# Side-chain swaps in a minibinder against a grass serine protease

The starting design is a helical minibinder of 89 residues, modelled against strands and loops of a serine protease from the grass family, Poaceae. All structures here are computed, and each outcome reflects a prediction about the interface rather than a measured affinity.

Target, possibly one domain of the protease: MVNYESITCDKVVLDNLYGEIAKSVVTIKRYNRTGLVNFATGFIIYATRSEVLVCTDHTVLKQGEDTYVYYSDGTARQAFEFIKRTPCGHAILLVSVQPGERRQYPVSFSTVQAKREEICMIARVNHDGDPGFMSGIVVAPSGKIMLRSGRVITRHEKKFALTCPHGRRGNVVAEGNLIGAAVFTLSGLVVGTIDSVVSGCFGLKFARHSSFFLDELNRMVHKELKKVSLSRGATPLSRGSKVVHVGSTSKRSHEGQTNVAAEKRAKYAAIRHRMEDWCGGSSW

Starting binder: MTTMRDFIVTYAKYLRSLMVQARGEMSEEAYNELIEFLDMIMEAETEEEAERVARKIKEFKEREGNEEAREHAENLEGLLNMMREYING

Co-folded model of the target and the binder:
Amino acid sequence: MVNYESITCDKVVLDNLYGEIAKSVVTIKRYNRTGLVNFATGFIIYATRSEVLVCTDHTVLKQGEDTYVYYSDGTARQAFEFIKRTPCGHAILLVSVQPGERRQYPVSFSTVQAKREEICMIARVNHDGDPGFMSGIVVAPSGKIMLRSGRVITRHEKKFALTCPHGRRGNVVAEGNLIGAAVFTLSGLVVGTIDSVVSGCFGLKFARHSSFFLDELNRMVHKELKKVSLSRGATPLSRGSKVVHVGSTSKRSHEGQTNVAAEKRAKYAAIRHRMEDWCGGSSW
Amino acid sequence: MTTMRDFIVTYAKYLRSLMVQARGEMSEEAYNELIEFLDMIMEAETEEEAERVARKIKEFKEREGNEEAREHAENLEGLLNMMREYING
Repeated sequence: MVNYESITCDKVVLDNLYGEIAKSVVTIKRYNRTGLVNFATGFIIYATRSEVLVCTDHTVLKQGEDTYVYYSDGTARQAFEFIKRTPCGHAILLVSVQPGERRQYPVSFSTVQAKREEICMIARVNHDGDPGFMSGIVVAPSGKIMLRSGRVITRHEKKFALTCPHGRRGNVVAEGNLIGAAVFTLSGLVVGTIDSVVSGCFGLKFARHSSFFLDELNRMVHKELKKVSLSRGATPLSRGSKVVHVGSTSKRSHEGQTNVAAEKRAKYAAIRHRMEDWCGGSSW
Repeated sequence: MTTMRDFIVTYAKYLRSLMVQARGEMSEEAYNELIEFLDMIMEAETEEEAERVARKIKEFKEREGNEEAREHAENLEGLLNMMREYING
């Protein structure tokens, strides 16, 4: 007998949360000579008047191919390798800020591990290239799941597993590549990053717990920024990415969407064709 | 360590909460059918029982015009596939 007590999903809470954190989520696109070859998501971890750092998975970058970051307002900027790969598997991209560009908003991180039955949002990119979210539930707080046979599906113990329902109201999008996507708590904190998706009927997604990688990420970013500062006299990194609060969005930027619509539409047409192959146009 | 049953129960709880939140956006008859499908899925112990539920959900989707209700039915098909893997596993 299943006790159905009290997992609550409130669409108004989810919609409001999306509005708060979308500013910190980006689409990452990689191009070769023939067009778009990879489509991924990332999130902003550091922003000053001169530069923005974006976190994603190490598999997003490829030598000899151009990488672009698309902000939530549709603005596109070329991004460059800042850190190729952390021990946990993240890549960090550098984006220069042009004079007069709007402020970008870093995420805040959870220091608490995700728990079973916790509702989370995965920041993903839809096939139109716009940031969006899917909600899901933590089904395992560790990367170990025991099958009925007694076999164990194992991922690293510093990971958690979640699954998402097919067919969320309205804006359901088949996902091409969730790797590197941020997983947010309902409080707007990054609690994990997706590093694998298991094919099959369970829709399992495994994420790294932020509580296990945050110190590493912070140390590596500071170390790399210090190197750049010494070679150029550049501005030092803001102390501790952990001090960036969810409330940083309370000082709302009212800058209208800076729109490069014509260029975006041309690139999007090529991208849409390829994304439709990945998603198959299926129910999921 | 999470068992496959723990996983499926957790997911079933989540799907139920989504249907409850959406109750006012479909007919009472459709809502009651969807809840009944969930119960039948979680009580299934054999492949034959699971296949019976699969047919009921498919028939529901074919006649149901409400898009919200159809999406929940698709979610339940996913849950049923998990349960079938568990039963046959």

Binder Thr2 and Met4 form backbone hydrogen bonds with target Met146. Helix 1 lays Phe7, Thr10 and Tyr14 across the target strand bearing Ile137 and Val139, while helix 4 meets target loops at Arg148, Pro165 and Phe202. Each mutant is compared with the parent sequence, the best design so far.

## p.Thr3Asp + p.Thr10Phe

Binder Thr3, in the opening loop, grazes target Ile145 and Met146; Thr10, in helix 1, rests on target Glu117, Ile137 and Val139. The pair is predicted to be deleterious and is dropped.

Asp3 finds no lasting partner, Phe10 trades target Val139 for Tyr4, and the binder shifts. The ring may be too bulky here, though neither swap is tested alone.

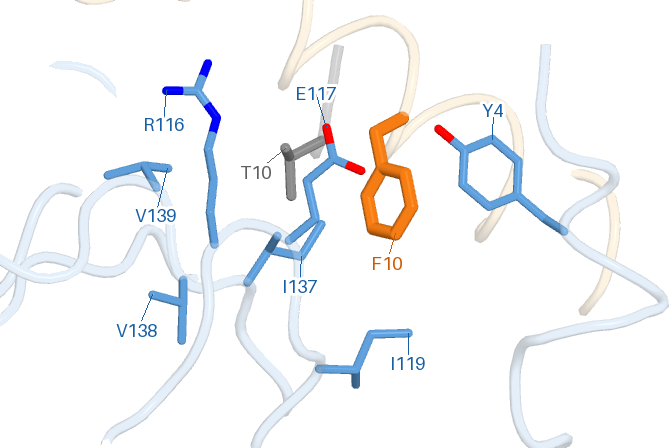
Binder p.Thr10Phe, old side chain gray and new orange, with target residues including Tyr4, Glu117, Ile137 and Val139 in blue. Dashes in these pictures mark polar contacts in a single prediction; the description keeps to bonds found in a majority of the models.

## p.Lys13Trp + p.Ile87Gln

In helix 1, binder Lys13 forms a salt bridge with target Glu117, hydrogen-bonds to the Asn3 backbone and touches Tyr4 and Ile7. In helix 4, the backbone of binder Ile87 hydrogen-bonds to target Arg148. This mutant is predicted to be strongly deleterious, so the parent sequence stands.

Trp13 lies against target Val2, Tyr4 and Ile7 without either polar link, while Gln87 keeps the backbone bond. Tryptophan may fit poorly, but the glutamine could also contribute.

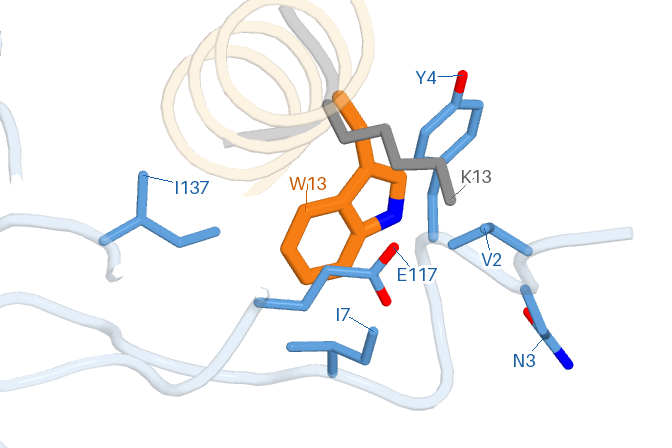
Binder p.Lys13Trp among target Val2, Asn3, Tyr4, Ile7 and Glu117.

## p.Met82Leu + p.Tyr86Asp

Both swaps fall in binder helix 4, where Met82 contacts target Cys201 and Phe202, and Tyr86 leans on target Arg148. The predicted effect is neutral, and neither is kept.

Leu82 touches target Phe202 and Trp278, and Asp86 adds a salt bridge to target Arg148. The binder also moves, and its Tyr14 loses a hydrogen bond to target Ser135, so gains and losses may cancel.

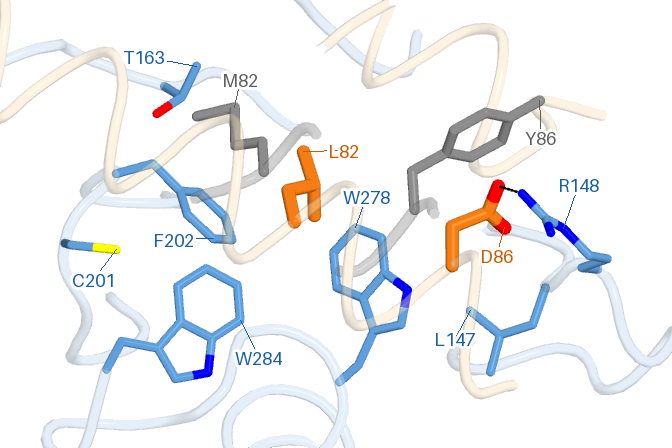
Binder p.Met82Leu + p.Tyr86Asp with target Arg148, Cys201, Phe202 and Trp278.

## p.Glu71Trp

Binder Glu71, in helix 4, only brushes target Arg168. Tryptophan here is predicted to be beneficial, and the mutant becomes the parent sequence.

Trp71 lies against target Pro165 and Arg168 and hydrogen-bonds to the His166 backbone. Nearby, binder Glu68 gains a salt bridge with target Arg168. The indole probably suits this loop because it offers both a broad face for proline and arginine and an NH for a backbone carbonyl.

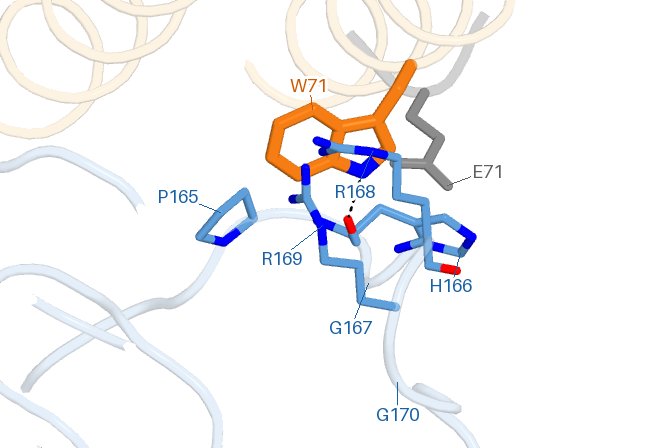
Binder p.Glu71Trp beside the target segment from Pro165 to Gly170.

## p.Leu15Trp + p.Leu38Val

Binder Leu15, in helix 1, lightly touches target Pro165, and Leu38, in helix 2, just reaches target Tyr4. Together the swaps are predicted to be strongly deleterious, and both are discarded.

Trp15 settles on target Pro165, while Val38 has no steady partner. The binder repositions, and its Met4 and Phe7 lose target Phe202. The leucines may help the helices pack together, although their roles cannot be separated here.

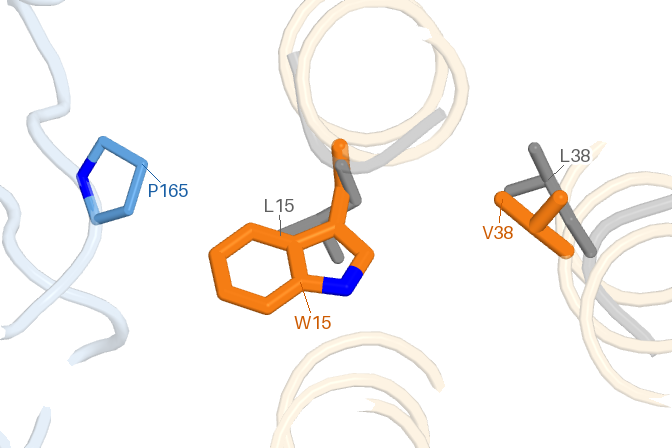
Binder p.Leu15Trp + p.Leu38Val with target Pro165, the old binder overlaid on the new pose.

## p.Arg16Val

Binder Arg16 extends from helix 1 to lie against target Tyr4. The swap is predicted to be deleterious, so arginine stays.

Val16 still meets that tyrosine, and binder Ser17 gains target Thr8, so the contacts do not explain the result. One possibility is that short, beta-branched valine suits the helix poorly.

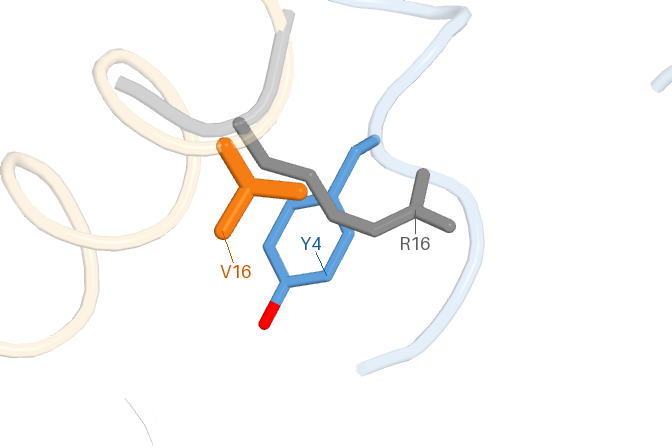
Binder p.Arg16Val next to target Tyr4.

## p.Asn75Leu + p.Glu85Ile

Along binder helix 4, Asn75 skims target Pro165 and His166, and Glu85 rests on target Phe202. A strongly deleterious effect is predicted, leaving the parent sequence unchanged.

Leu75 sits more firmly on the same loop, but Ile85 exchanges target Phe202 for Ile271. Binder Met4 also loses that phenylalanine. Disturbed packing around it may outweigh the added hydrophobic contact, with either swap potentially responsible.

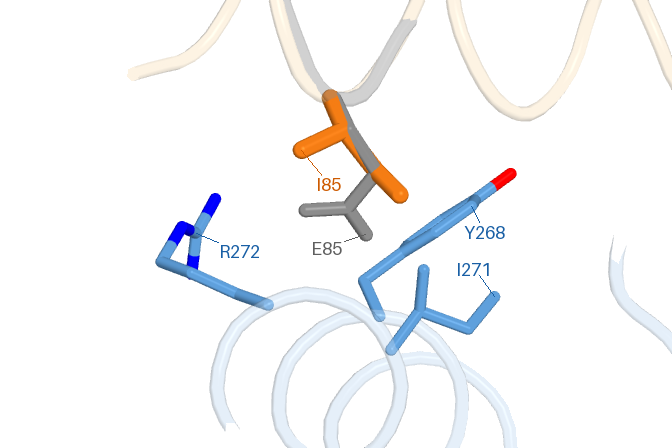
Binder p.Glu85Ile with target Tyr268, Ile271 and Arg272, the old binder overlaid on the new pose.

## p.Gln21Met + p.Met82Phe

Binder Gln21, in helix 1, touches target Cys9 and Asp10 and hydrogen-bonds to the Cys9 backbone; binder Met82 contacts target Cys201 and Phe202. This combination, predicted to be deleterious, is set aside.

Met21 reaches target Cys9, Lys11 and Leu14, and its backbone bonds to Lys11, but the Cys9 hydrogen bond disappears. Phe82 retains only target Phe202. The cost could come from losing the amide or from replacing flexible methionine with a rigid ring.

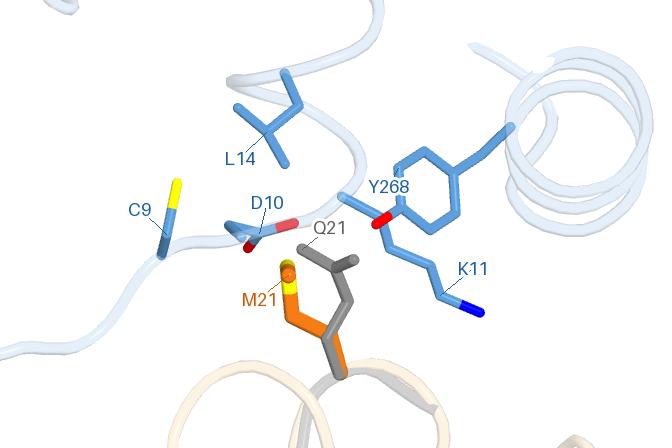
Binder p.Gln21Met with target Cys9, Asp10, Lys11 and Leu14, the old binder overlaid on the new pose.

## p.Asp6Glu + p.Phe7Val

Early in helix 1, binder Asp6 grazes target Arg116, while Phe7 sits among target Val139, Thr163, Phe202 and Leu204. The mutant is predicted to be beneficial, and both swaps join Trp71 in the parent sequence.

Glu6 remains marginal to the interface. Val7 rests on target Val139 and Ile145, and binder Met82 now reaches target Thr163, although binder Tyr86 loses its backbone bond to target Arg148. A compact hydrophobic group may fit these strands better, but glutamate also favors helices more than aspartate does, so credit cannot be assigned.

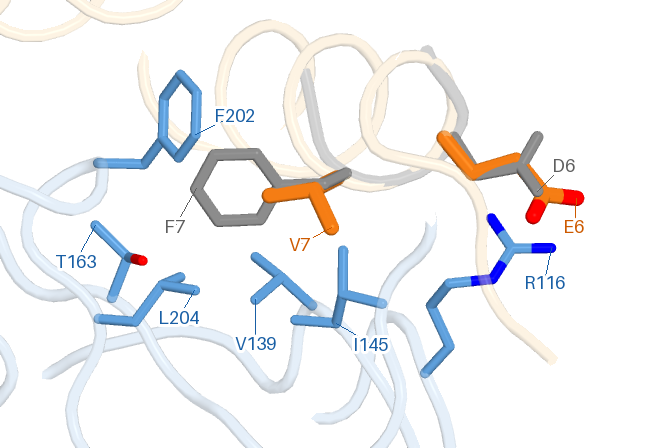
Binder p.Asp6Glu + p.Phe7Val with target Arg116, Val139, Ile145, Thr163, Phe202 and Leu204.

## p.Thr10Tyr

Binder Thr10 now hydrogen-bonds to target Arg116 and nestles against it, Glu117, Ile137 and Val139. Tyrosine is predicted to be deleterious and is not adopted.

Tyr10 keeps these contacts except for target Ile137. Together with the earlier phenylalanine mutant, this suggests a site better sized for threonine than for an aromatic ring.

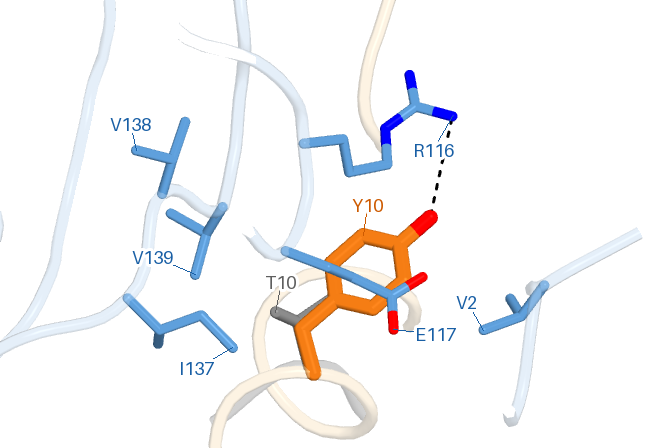
Binder p.Thr10Tyr with target Arg116, Glu117, Ile137 and Val139.

## p.Tyr14Thr + p.Gln21Tyr

In helix 1, binder Tyr14 covers target Ile119, Gly136, Ile137 and Pro165 and hydrogen-bonds to Ser135. Binder Gln21 now only skirts target Thr8, Cys9 and Asp10. The predicted outcome is strongly deleterious, and the parent sequence is retained.

Thr14 reaches only target Ile137, Tyr21 turns to target Tyr4 and Ile7, and the binder shifts, shedding other helix 1 contacts. Threonine probably cannot fill the space above the target glycine as a flat ring does, though the second swap may share the blame.

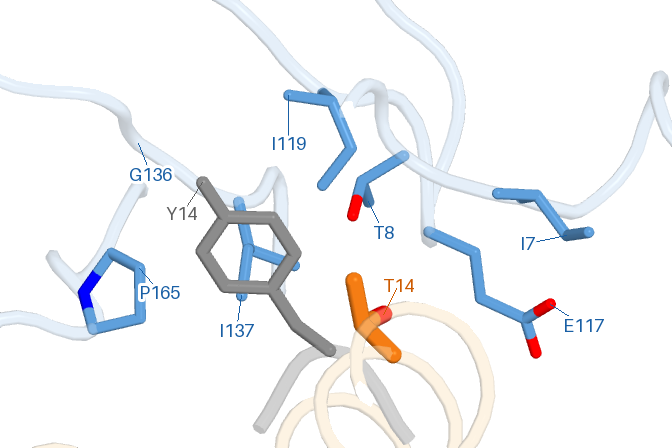
Binder p.Tyr14Thr with target Ile119, Gly136, Ile137 and Pro165.

## p.Glu68Asp

Binder Glu68, in helix 4, forms a salt bridge with target Arg168. Shortening it is predicted to be neutral, and glutamate remains.

Asp68 makes the same bridge, presumably because the flexible arginine accommodates either length.

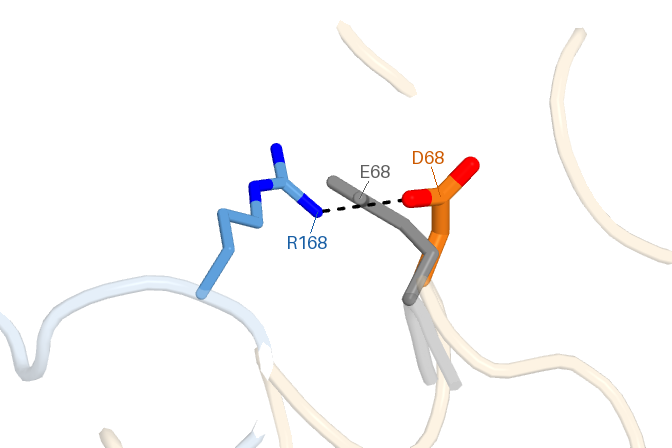
Binder p.Glu68Asp beside target Arg168.

## p.Lys13Phe

Binder Lys13 lies against target Val2, Tyr4 and Ile7 and pairs its charge with Glu117. This swap is predicted to be neutral and is not carried forward.

Phe13 gives up the salt bridge, keeps target Ile7 and adds Ile271 and Met275. Hydrophobic packing may compensate, so loss of the bridge alone is unlikely to explain the earlier Trp13 mutant.

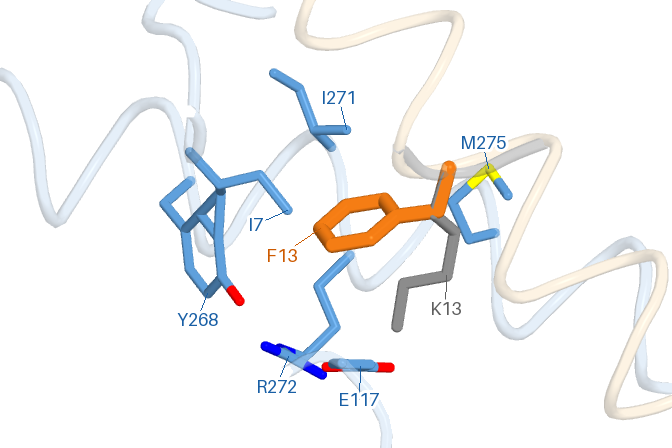
Binder p.Lys13Phe with target Ile7, Glu117, Ile271 and Met275, the old binder overlaid on the new pose.

## p.Ala12Leu + p.Arg16Glu

Both binder residues face target Tyr4 from helix 1, Ala12 grazing it and Arg16 resting on it. With a neutral outcome predicted, the parent sequence holds.

Leu12 makes no lasting target contact, while Glu16 still meets the tyrosine. Set beside the valine mutant, this hints that length or helix preference matters more than charge at position 16.

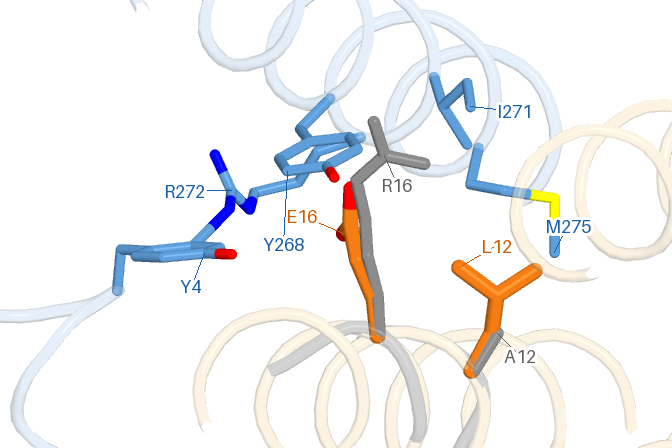
Binder p.Ala12Leu + p.Arg16Glu with target Tyr4, Ile271 and Arg272, the old binder overlaid on the new pose.

## p.Asp6Glu + p.Phe7Val + p.Glu71Trp

The best design of the series combines these swaps. Relative to the start they are predicted to be strongly beneficial, and the interface is modelled with confidence.

Final binder: MTTMREVIVTYAKYLRSLMVQARGEMSEEAYNELIEFLDMIMEAETEEEAERVARKIKEFKEREGNEEARWHAENLEGLLNMMREYING

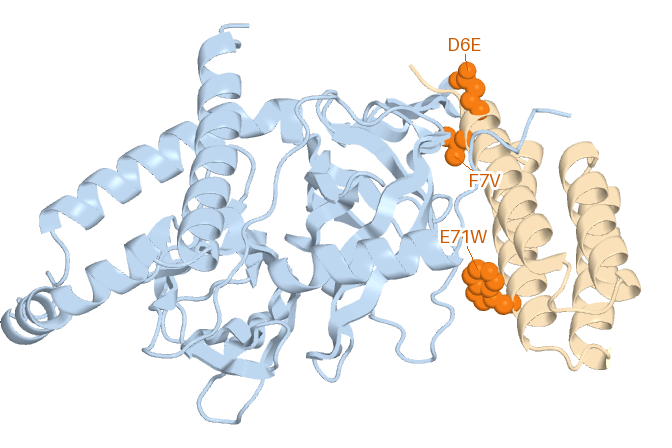
The whole complex, target pale blue and binder pale orange, with the side chains of p.Asp6Glu + p.Phe7Val + p.Glu71Trp as orange spheres.

## What the target wants

The predictions favor a binder whose Thr2 and Met4 pair backbones with target Met146 and whose first helix fits closely over the strands. That helix carries compact Val7, tested alongside Glu6, against target Val139 and Ile145; small, polar Thr10 beside target Arg116; and aromatic Tyr14 over target Gly136, bonded to Ser135. Binder position 13 accepts lysine or phenylalanine, and position 16 appears to suit a long side chain of either charge.

On helix 4, the models favor Trp71 against the target's Pro165 to Arg168 loop and accept either acid at position 68. Binder Met4, Met82 and Glu85 gather around target Phe202.

The predictions argue against aromatic rings at binder position 10 and valine at 16. The largest penalties come from paired swaps at positions 13 and 87, 15 and 38, 75 and 85, and 14 and 21. Each pair introduces a sizeable hydrophobic or aromatic side chain, so added nonpolar surface alone does not ensure a better predicted interface.